# Side-chain replacements in a minibinder against a bacterial PII-like signaling protein

The surface covered by this binder is a stretch of β-strands and adjoining loops on a bacterial PII-like signaling protein. It offers aromatic and aliphatic side chains, polar residues among them, and backbone groups free to form hydrogen bonds.

Target sequence: MHGYQLTFFTQQDRSHKGLPVAKWLVEQARDIGIGGATLIPAAEGYGHDRRLRSVHFFELADQPLQVTMAVSEMEAERLFARIKEEGVNVFFVKTPIEFGMTGEL

The binder is an 88-residue miniprotein that meets this surface mainly with its first two strands, its loops and a helix.

Starting sequence: STLLYRLRVPLVIPIDPKGRRVLQEIIFDVYDNGDGTRTYVATIRRYSLDGELLVEIVETATADPDEEDDGDVLARIHAKAVAELEKQ

Folding the sequences together gives this model.
Amino acid sequence: MHGYQLTFFTQQDRSHKGLPVAKWLVEQARDIGIGGATLIPAAEGYGHDRRLRSVHFFELADQPLQVTMAVSEMEAERLFARIKEEGVNVFFVKTPIEFGMTGEL
Amino acid sequence: STLLYRLRVPLVIPIDPKGRRVLQEIIFDVYDNGDGTRTYVATIRRYSLDGELLVEIVETATADPDEEDDGDVLARIHAKAVAELEKQ
Repeated sequence: MHGYQLTFFTQQDRSHKGLPVAKWLVEQARDIGIGGATLIPAAEGYGHDRRLRSVHFFELADQPLQVTMAVSEMEAERLFARIKEEGVNVFFVKTPIEFGMTGEL
Repeated sequence: STLLYRLRVPLVIPIDPKGRRVLQEIIFDVYDNGDGTRTYVATIRRYSLDGELLVEIVETATADPDEEDDGDVLARIHAKAVAELEKQ
């Protein structure tokens, strides 16, 4: 199947309609009928100073998150239309891919 | 400077208009400079299917996170990296 790998990059403290943007994206993908989406905490590093201060709440609140999915062209159009309609500003990478089920080879 | 976080686009074989079969990875690194600014690095690598590095594009920017969101900085350096990759 010809489509796209979509990867969205956001943070735990970025919200839309009371949900983290990452969670909202997963919900939109489900509503559209996209076959799957994966929420991934990003790998992190930090400086010595951050371990010496009370930054644990901010670390949890601003934890980088990504959502990745494989979508058809139609599913991508529908998802981005919803993102635009709702005024959500989120960094994304879109890569053209072939994807499918091995039983269909 | 200190690495704050790394983001990765999962490794893929992109559909290429020139019919090339390559593995592609994209990595974003965000560093704290210690002076209130951050350094942002976008890296695009392409490999042969045998694992040989064919292309590496690196784009960077420095910005103040109080003035400009990390996502907006990453978006613009990614666009620069893609533009450079298309010249290959």

Binder strand 1 forms backbone hydrogen bonds with target A43 and G45, and the following loop reaches target P96 and I97. Strand 2 and the helix cover target F91 and V93. Each variant is built on the running best, initially the starting design, and compared with it. None of these binders has been made or assayed; structures and outcomes alike are computed.

## T2R, L7M and R45Y

In a word, the prediction for T2R, L7M and R45Y together is worse. On binder strand 1, T2 rests against target Y46 and G47, and L7 against target F9, while R45 on strand 3 has no consistent partner. The variant cannot be placed reliably on the target, and no single replacement can be blamed. All three are dropped.

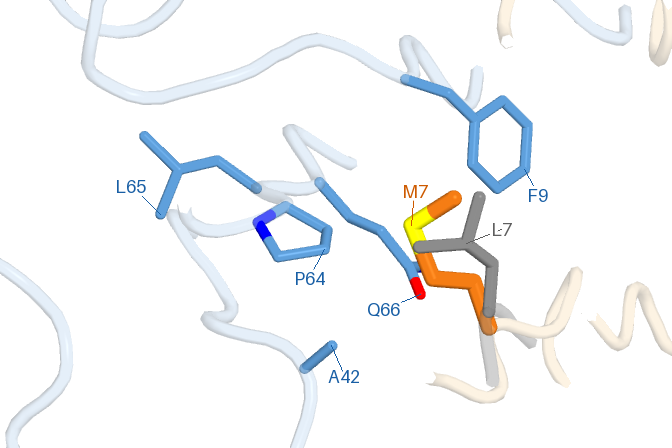
Binder L7M near target F9, A42, P64, L65 and Q66, with the old side chain gray, the new one orange and target residues blue. Throughout, dashed lines are the polar contacts of just the one model drawn; the text follows the consensus of the predictions, so the two can differ.

## I26L

I26L in the binder weakens predicted binding. The original isoleucine, on strand 2, only grazes target V93, and the leucine variant has no dependable docked structure. So marginal a contact does not explain the loss. Isoleucine stays.

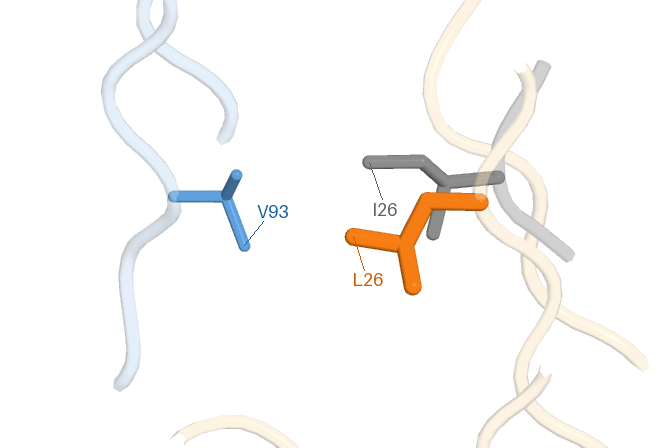
Binder I26L beside target V93.

## P10E

With P10E, the direction of predicted binding is downward. Binder P10, in the loop after strand 1, lies against target Q5 and T68 and hydrogen-bonds to that glutamine through its backbone. The variant's position on the target is uncertain. Proline restricts backbone rotation, so it may hold this loop in a shape that a flexible glutamate does not. The replacement is discarded.

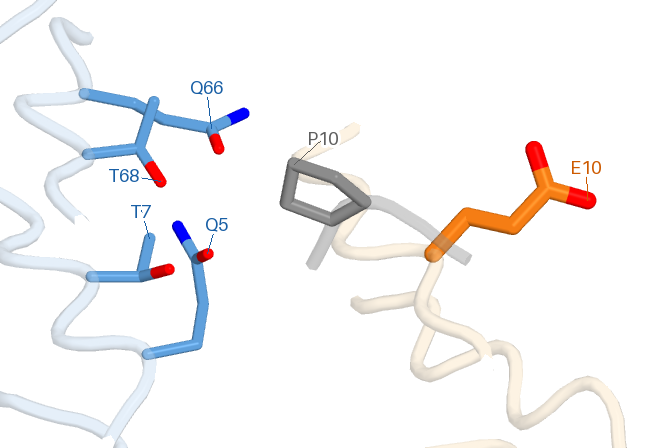
Binder P10E with target Q5, T7, Q66 and T68.

## R8S

For this binder, R8S is predicted to hinder binding. Binder R8, on strand 1, hydrogen-bonds to target Q66 through its backbone, which serine could in principle also do. With no trustworthy model of the new complex, the cause remains open. Arginine is retained.

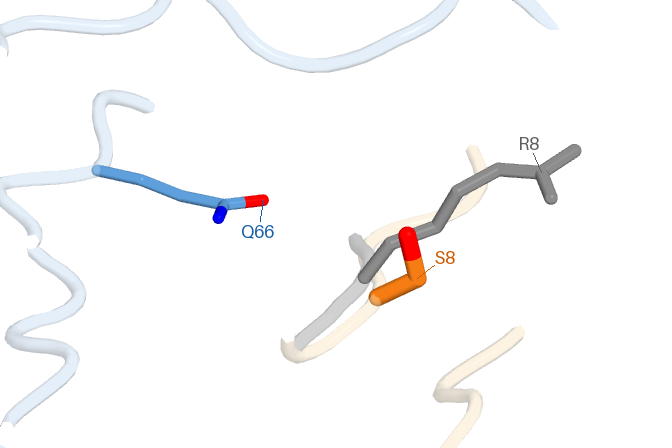
Binder R8S beside target Q66.

## L4Q, P10Q and V12Y

When introduced together, L4Q, P10Q and V12Y greatly impair predicted binding. Originally, binder L4 pairs its backbone with target G45, while loop residue P10 meets target Q5 and T68, and binder V12 meets target I97. No clear binding arrangement emerges for the variant. Losing the rigid proline while adding a bulky tyrosine nearby may disturb the loop, though the effects cannot be separated. None is kept.

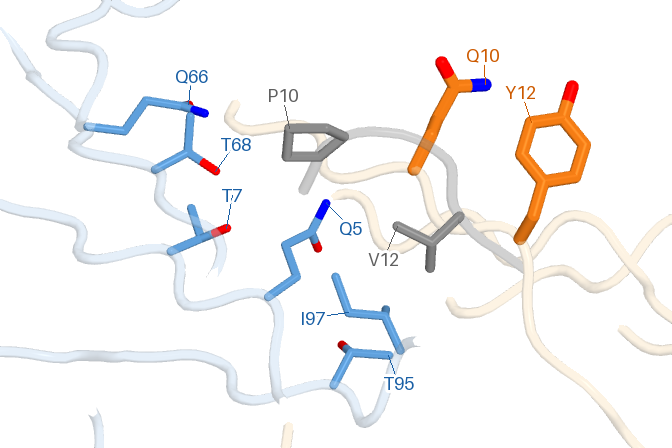
Binder P10Q and V12Y, laid onto the earlier design's pose, with target Q5, T7, Q66, T68, T95 and I97.

## L4H, D69A and G71D

The combination of L4H, D69A and G71D is, in a word, worse in the prediction. Beforehand, binder L4 bonds to the backbone of target G45, loop residue D69 forms a salt bridge with target R14, and helix residue G71 just brushes target F91. The new contacts cannot be assigned with confidence. Alanine cannot keep the salt bridge, and aspartate may be poorly solvated near an aromatic surface, but neither explanation is tested alone. The running best is unchanged.

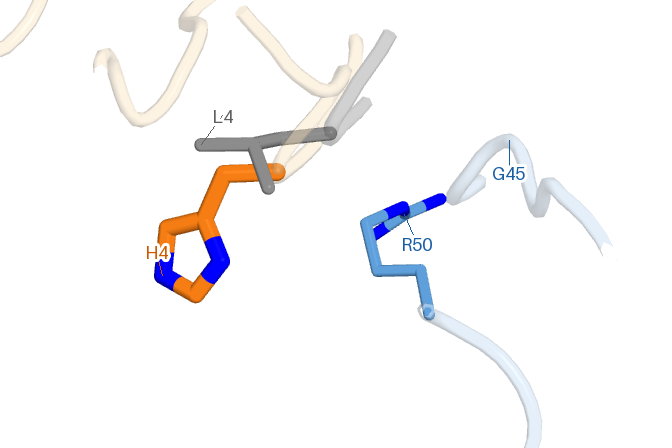
Binder L4H near target G45 and R50.

## L4E

L4E in the binder leaves predicted binding about as it is. The backbone hydrogen bond from this strand 1 position to target G45 fades to a glancing contact, while binder L3 settles against the same glycine. The neighbor may compensate, or this end of the strand may simply contribute little. L4E is not carried forward.

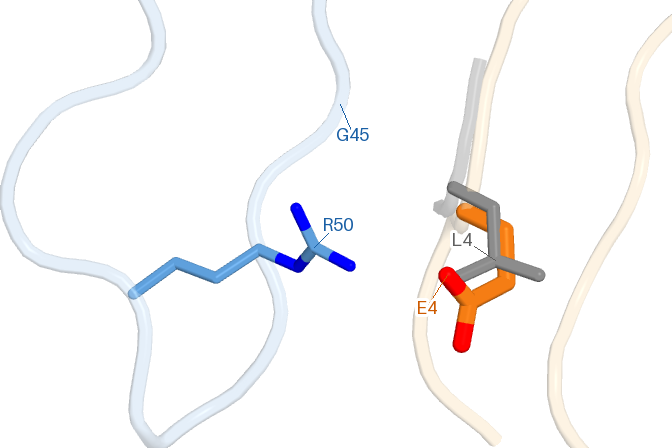
Binder L4E near target G45 and R50.

## I15E

With I15E, predicted binding moves in neither direction. Binder I15, in the loop, lies against target H2, P96 and I97 and shares a backbone hydrogen bond with that proline. Glutamate preserves these contacts and adds a hydrogen bond to target H2. The cost of partly removing a carboxylate from water may offset the new bond. The running best keeps isoleucine.

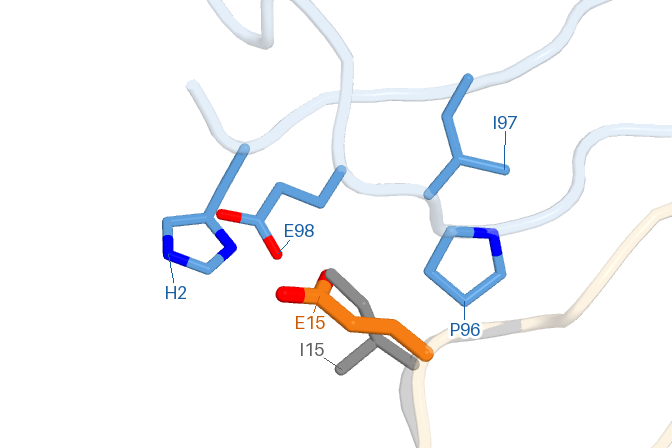
Binder I15E with target H2, P96, I97 and E98.

## L4Q

For this binder, L4Q alone is roughly neutral for predicted binding. In place of the backbone bond to target G45, glutamine makes only light contact with target E44, G45 and R50. It is not adopted, but it is informative: the large loss with L4Q, P10Q and V12Y probably involves the loop replacements.

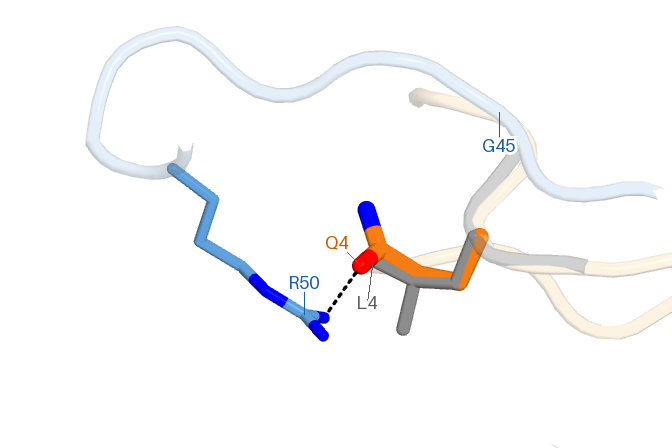
Binder L4Q near target G45 and R50.

## R6Q, R8E and F28K

When introduced together, R6Q, R8E and F28K severely impair predicted binding. Binder R6 and R8 use their backbones to bond to target A43 and Q66, respectively. Binder F28, on strand 2, sits on the nonpolar patch of target F9, F91 and V93. The variant has no reliable placement. A charged lysine is a plausible mismatch for that patch, although the charge changes on strand 1 may also matter. The set is rejected.

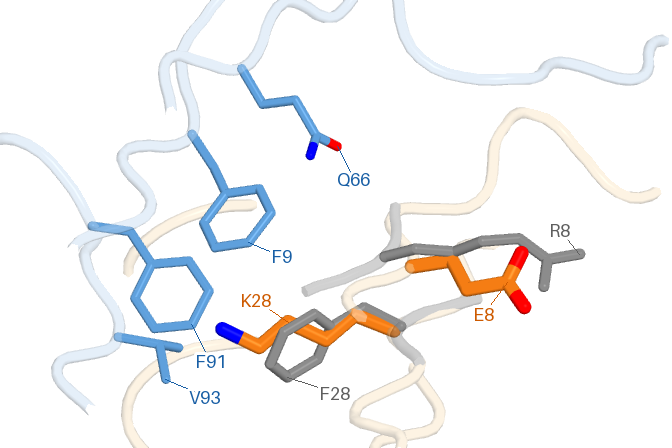
Binder R8E and F28K, laid onto the earlier design's pose, with target F9, Q66, F91 and V93.

## P14A, I26T and V41T

The word for the predicted effect of P14A, I26T and V41T is neutral. At binder loop position 14, alanine skims target T95 and P96 as proline does, and also brushes target I97. Binder T26 gives up the faint contact with target V93, and position 41 on strand 3 has no lasting contact either way. Elsewhere, binder R21 gains a salt bridge with target E98, while binder Y5 leaves target P64. These shifts may be small or may cancel. The starting design remains the running best.

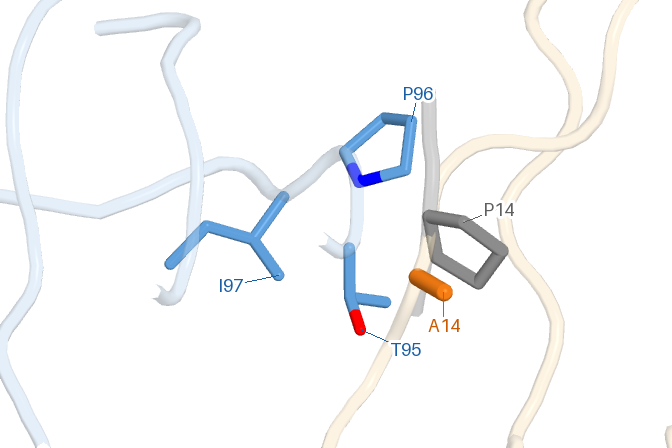
Binder P14A with target T95, P96 and I97.

## G71F

G71F in the binder greatly strengthens predicted binding. Glycine at this helix position hardly reaches target F91, whereas phenylalanine lies against target F9, T10, Q11 and R14. Binder L7 also gains contact with target A42. The ring appears to fill space that glycine leaves empty, covering an aromatic side chain and the nonpolar parts of polar ones. Replacing glycine may steady the helix as well. This variant becomes the running best.

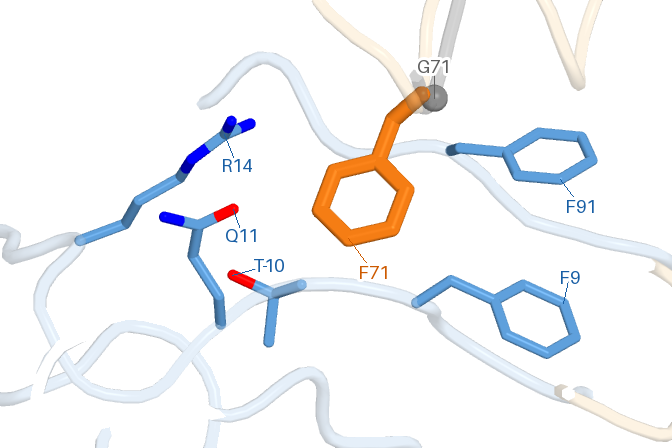
Binder G71F with target F9, T10, Q11, R14 and F91.

## P14W

With P14W, predicted binding moves downward. Tryptophan presses against target T95 and P96, which the loop proline only skims. Binder V9 gains contact with target T7, and binder V12 with target Q5, but binder I15 loses its packing against target H2 and P96. The large ring seems to shift the loop at the expense of a more valuable neighbor. Proline stays.

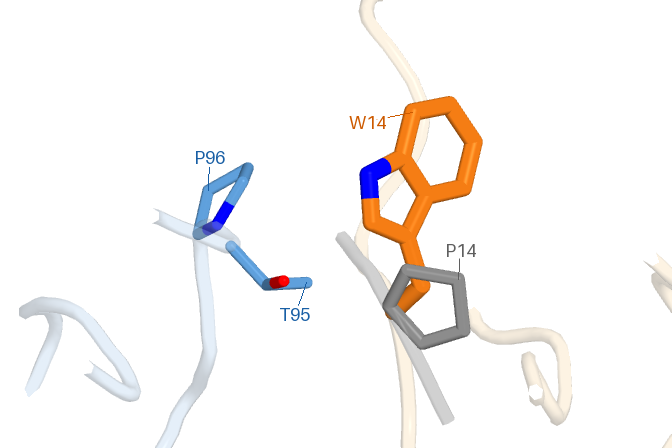
Binder P14W beside target T95 and P96.

## L7F

For this binder, L7F is predicted to help binding. Leucine on strand 1 touches target F9 and A42; phenylalanine keeps both and extends to target P64, L65 and Q66. The backbone bond between binder L4 and target G45, seen in the starting design, is also regained. A broad, flat ring probably fills this part of the interface more completely and may help seat the strand. L7F joins G71F in the running best.

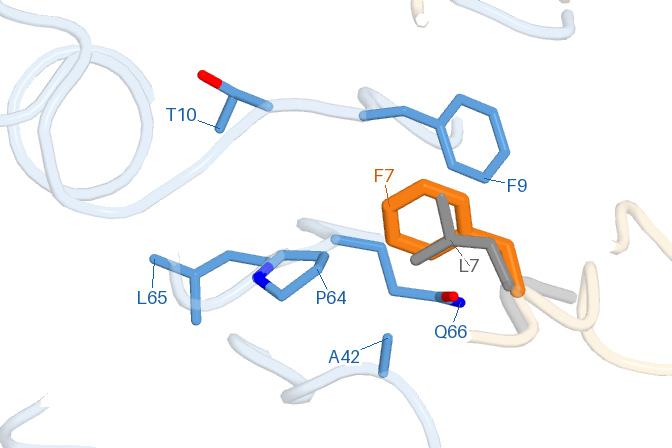
Binder L7F with target F9, T10, A42, P64, L65 and Q66.

## I15F

When introduced into this binder, I15F improves predicted binding. The loop residue keeps the same partners, target H2, P96 and I97, along with its backbone bond to the proline, while binder V9 loses contact with target F9. The identities of the partners therefore do not explain the gain. An aromatic face may fit the histidine and proline rings better than isoleucine or glutamate does. I15F is carried forward.

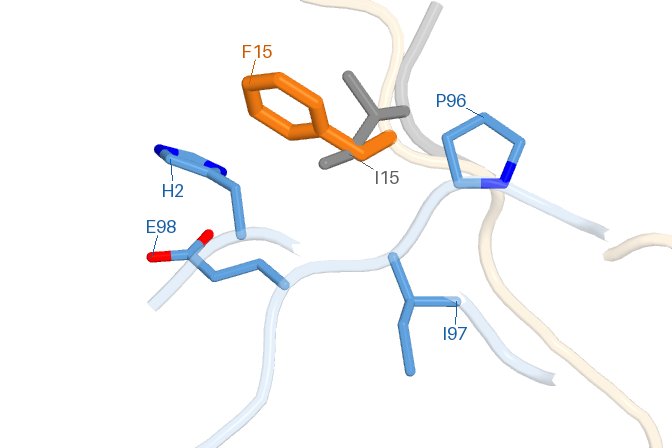
Binder I15F with target H2, P96, I97 and E98.

## T2R, V9L and D32S

Summed up in a word, the prediction for T2R, V9L and D32S is better. At binder loop position 9, valine rests on target V93, whereas the longer leucine also reaches target T7 and F9. Binder T2 by now only brushes target Y46 and G47, and arginine there finds no regular partner. Neither does aspartate or serine at position 32 on strand 2. Binder P10 loses its backbone bond to target Q5. Fuller nonpolar packing by leucine is a plausible contribution, but no variant isolates it, so the gain belongs to the set. All three are kept.

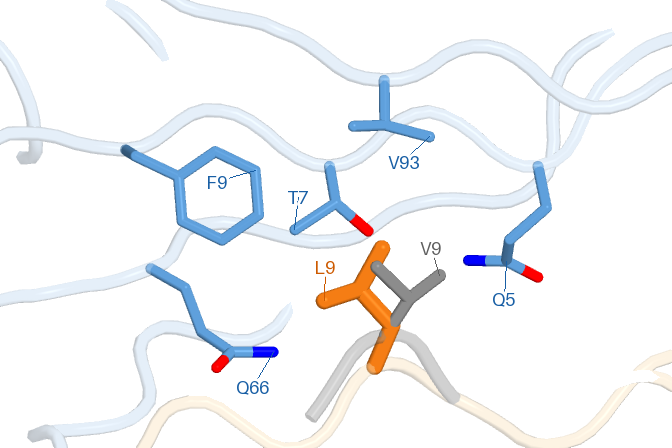
Binder V9L with target Q5, T7, F9, Q66 and V93.

## The design with T2R, L7F, V9L, I15F, D32S and G71F

The overall best design carries these six replacements. It is predicted to bind far better than the starting design, and its interface is modelled with confidence.

Final sequence: SRLLYRFRLPLVIPFDPKGRRVLQEIIFDVYSNGDGTRTYVATIRRYSLDGELLVEIVETATADPDEEDDFDVLARIHAKAVAELEKQ

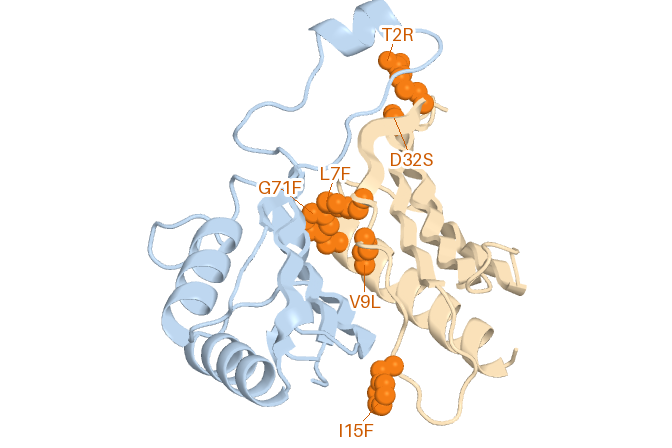
The whole final complex, with the target pale blue, the binder pale orange and the side chains that differ from the start as orange spheres.

## What this target wants from a binder

The predictions favor nonpolar coverage of target F9 and its surroundings, alongside a strand held by backbone hydrogen bonds to target A43, G45 and Q66. Phenylalanine at binder position 71 gives the largest single gain, and phenylalanines at 7 and 15 extend or refine the packing. The favored design also has leucine at 9 and F28 over target F9 and V93, binder L74, A75 and H78 over target F91, and binder D69 paired with target R14, although none of these is tested alone.

The predictions favor keeping binder R8 and P10, and a small residue at 14. Binder position 4 accepts glutamate or glutamine without benefit, as position 15 accepts glutamate. They disfavor tryptophan at 14, leucine at 26 and, on the evidence of combined replacements only, charged residues at 28 and 71. Added bulk is favored where it fits the target's surface without dislodging an important neighbor.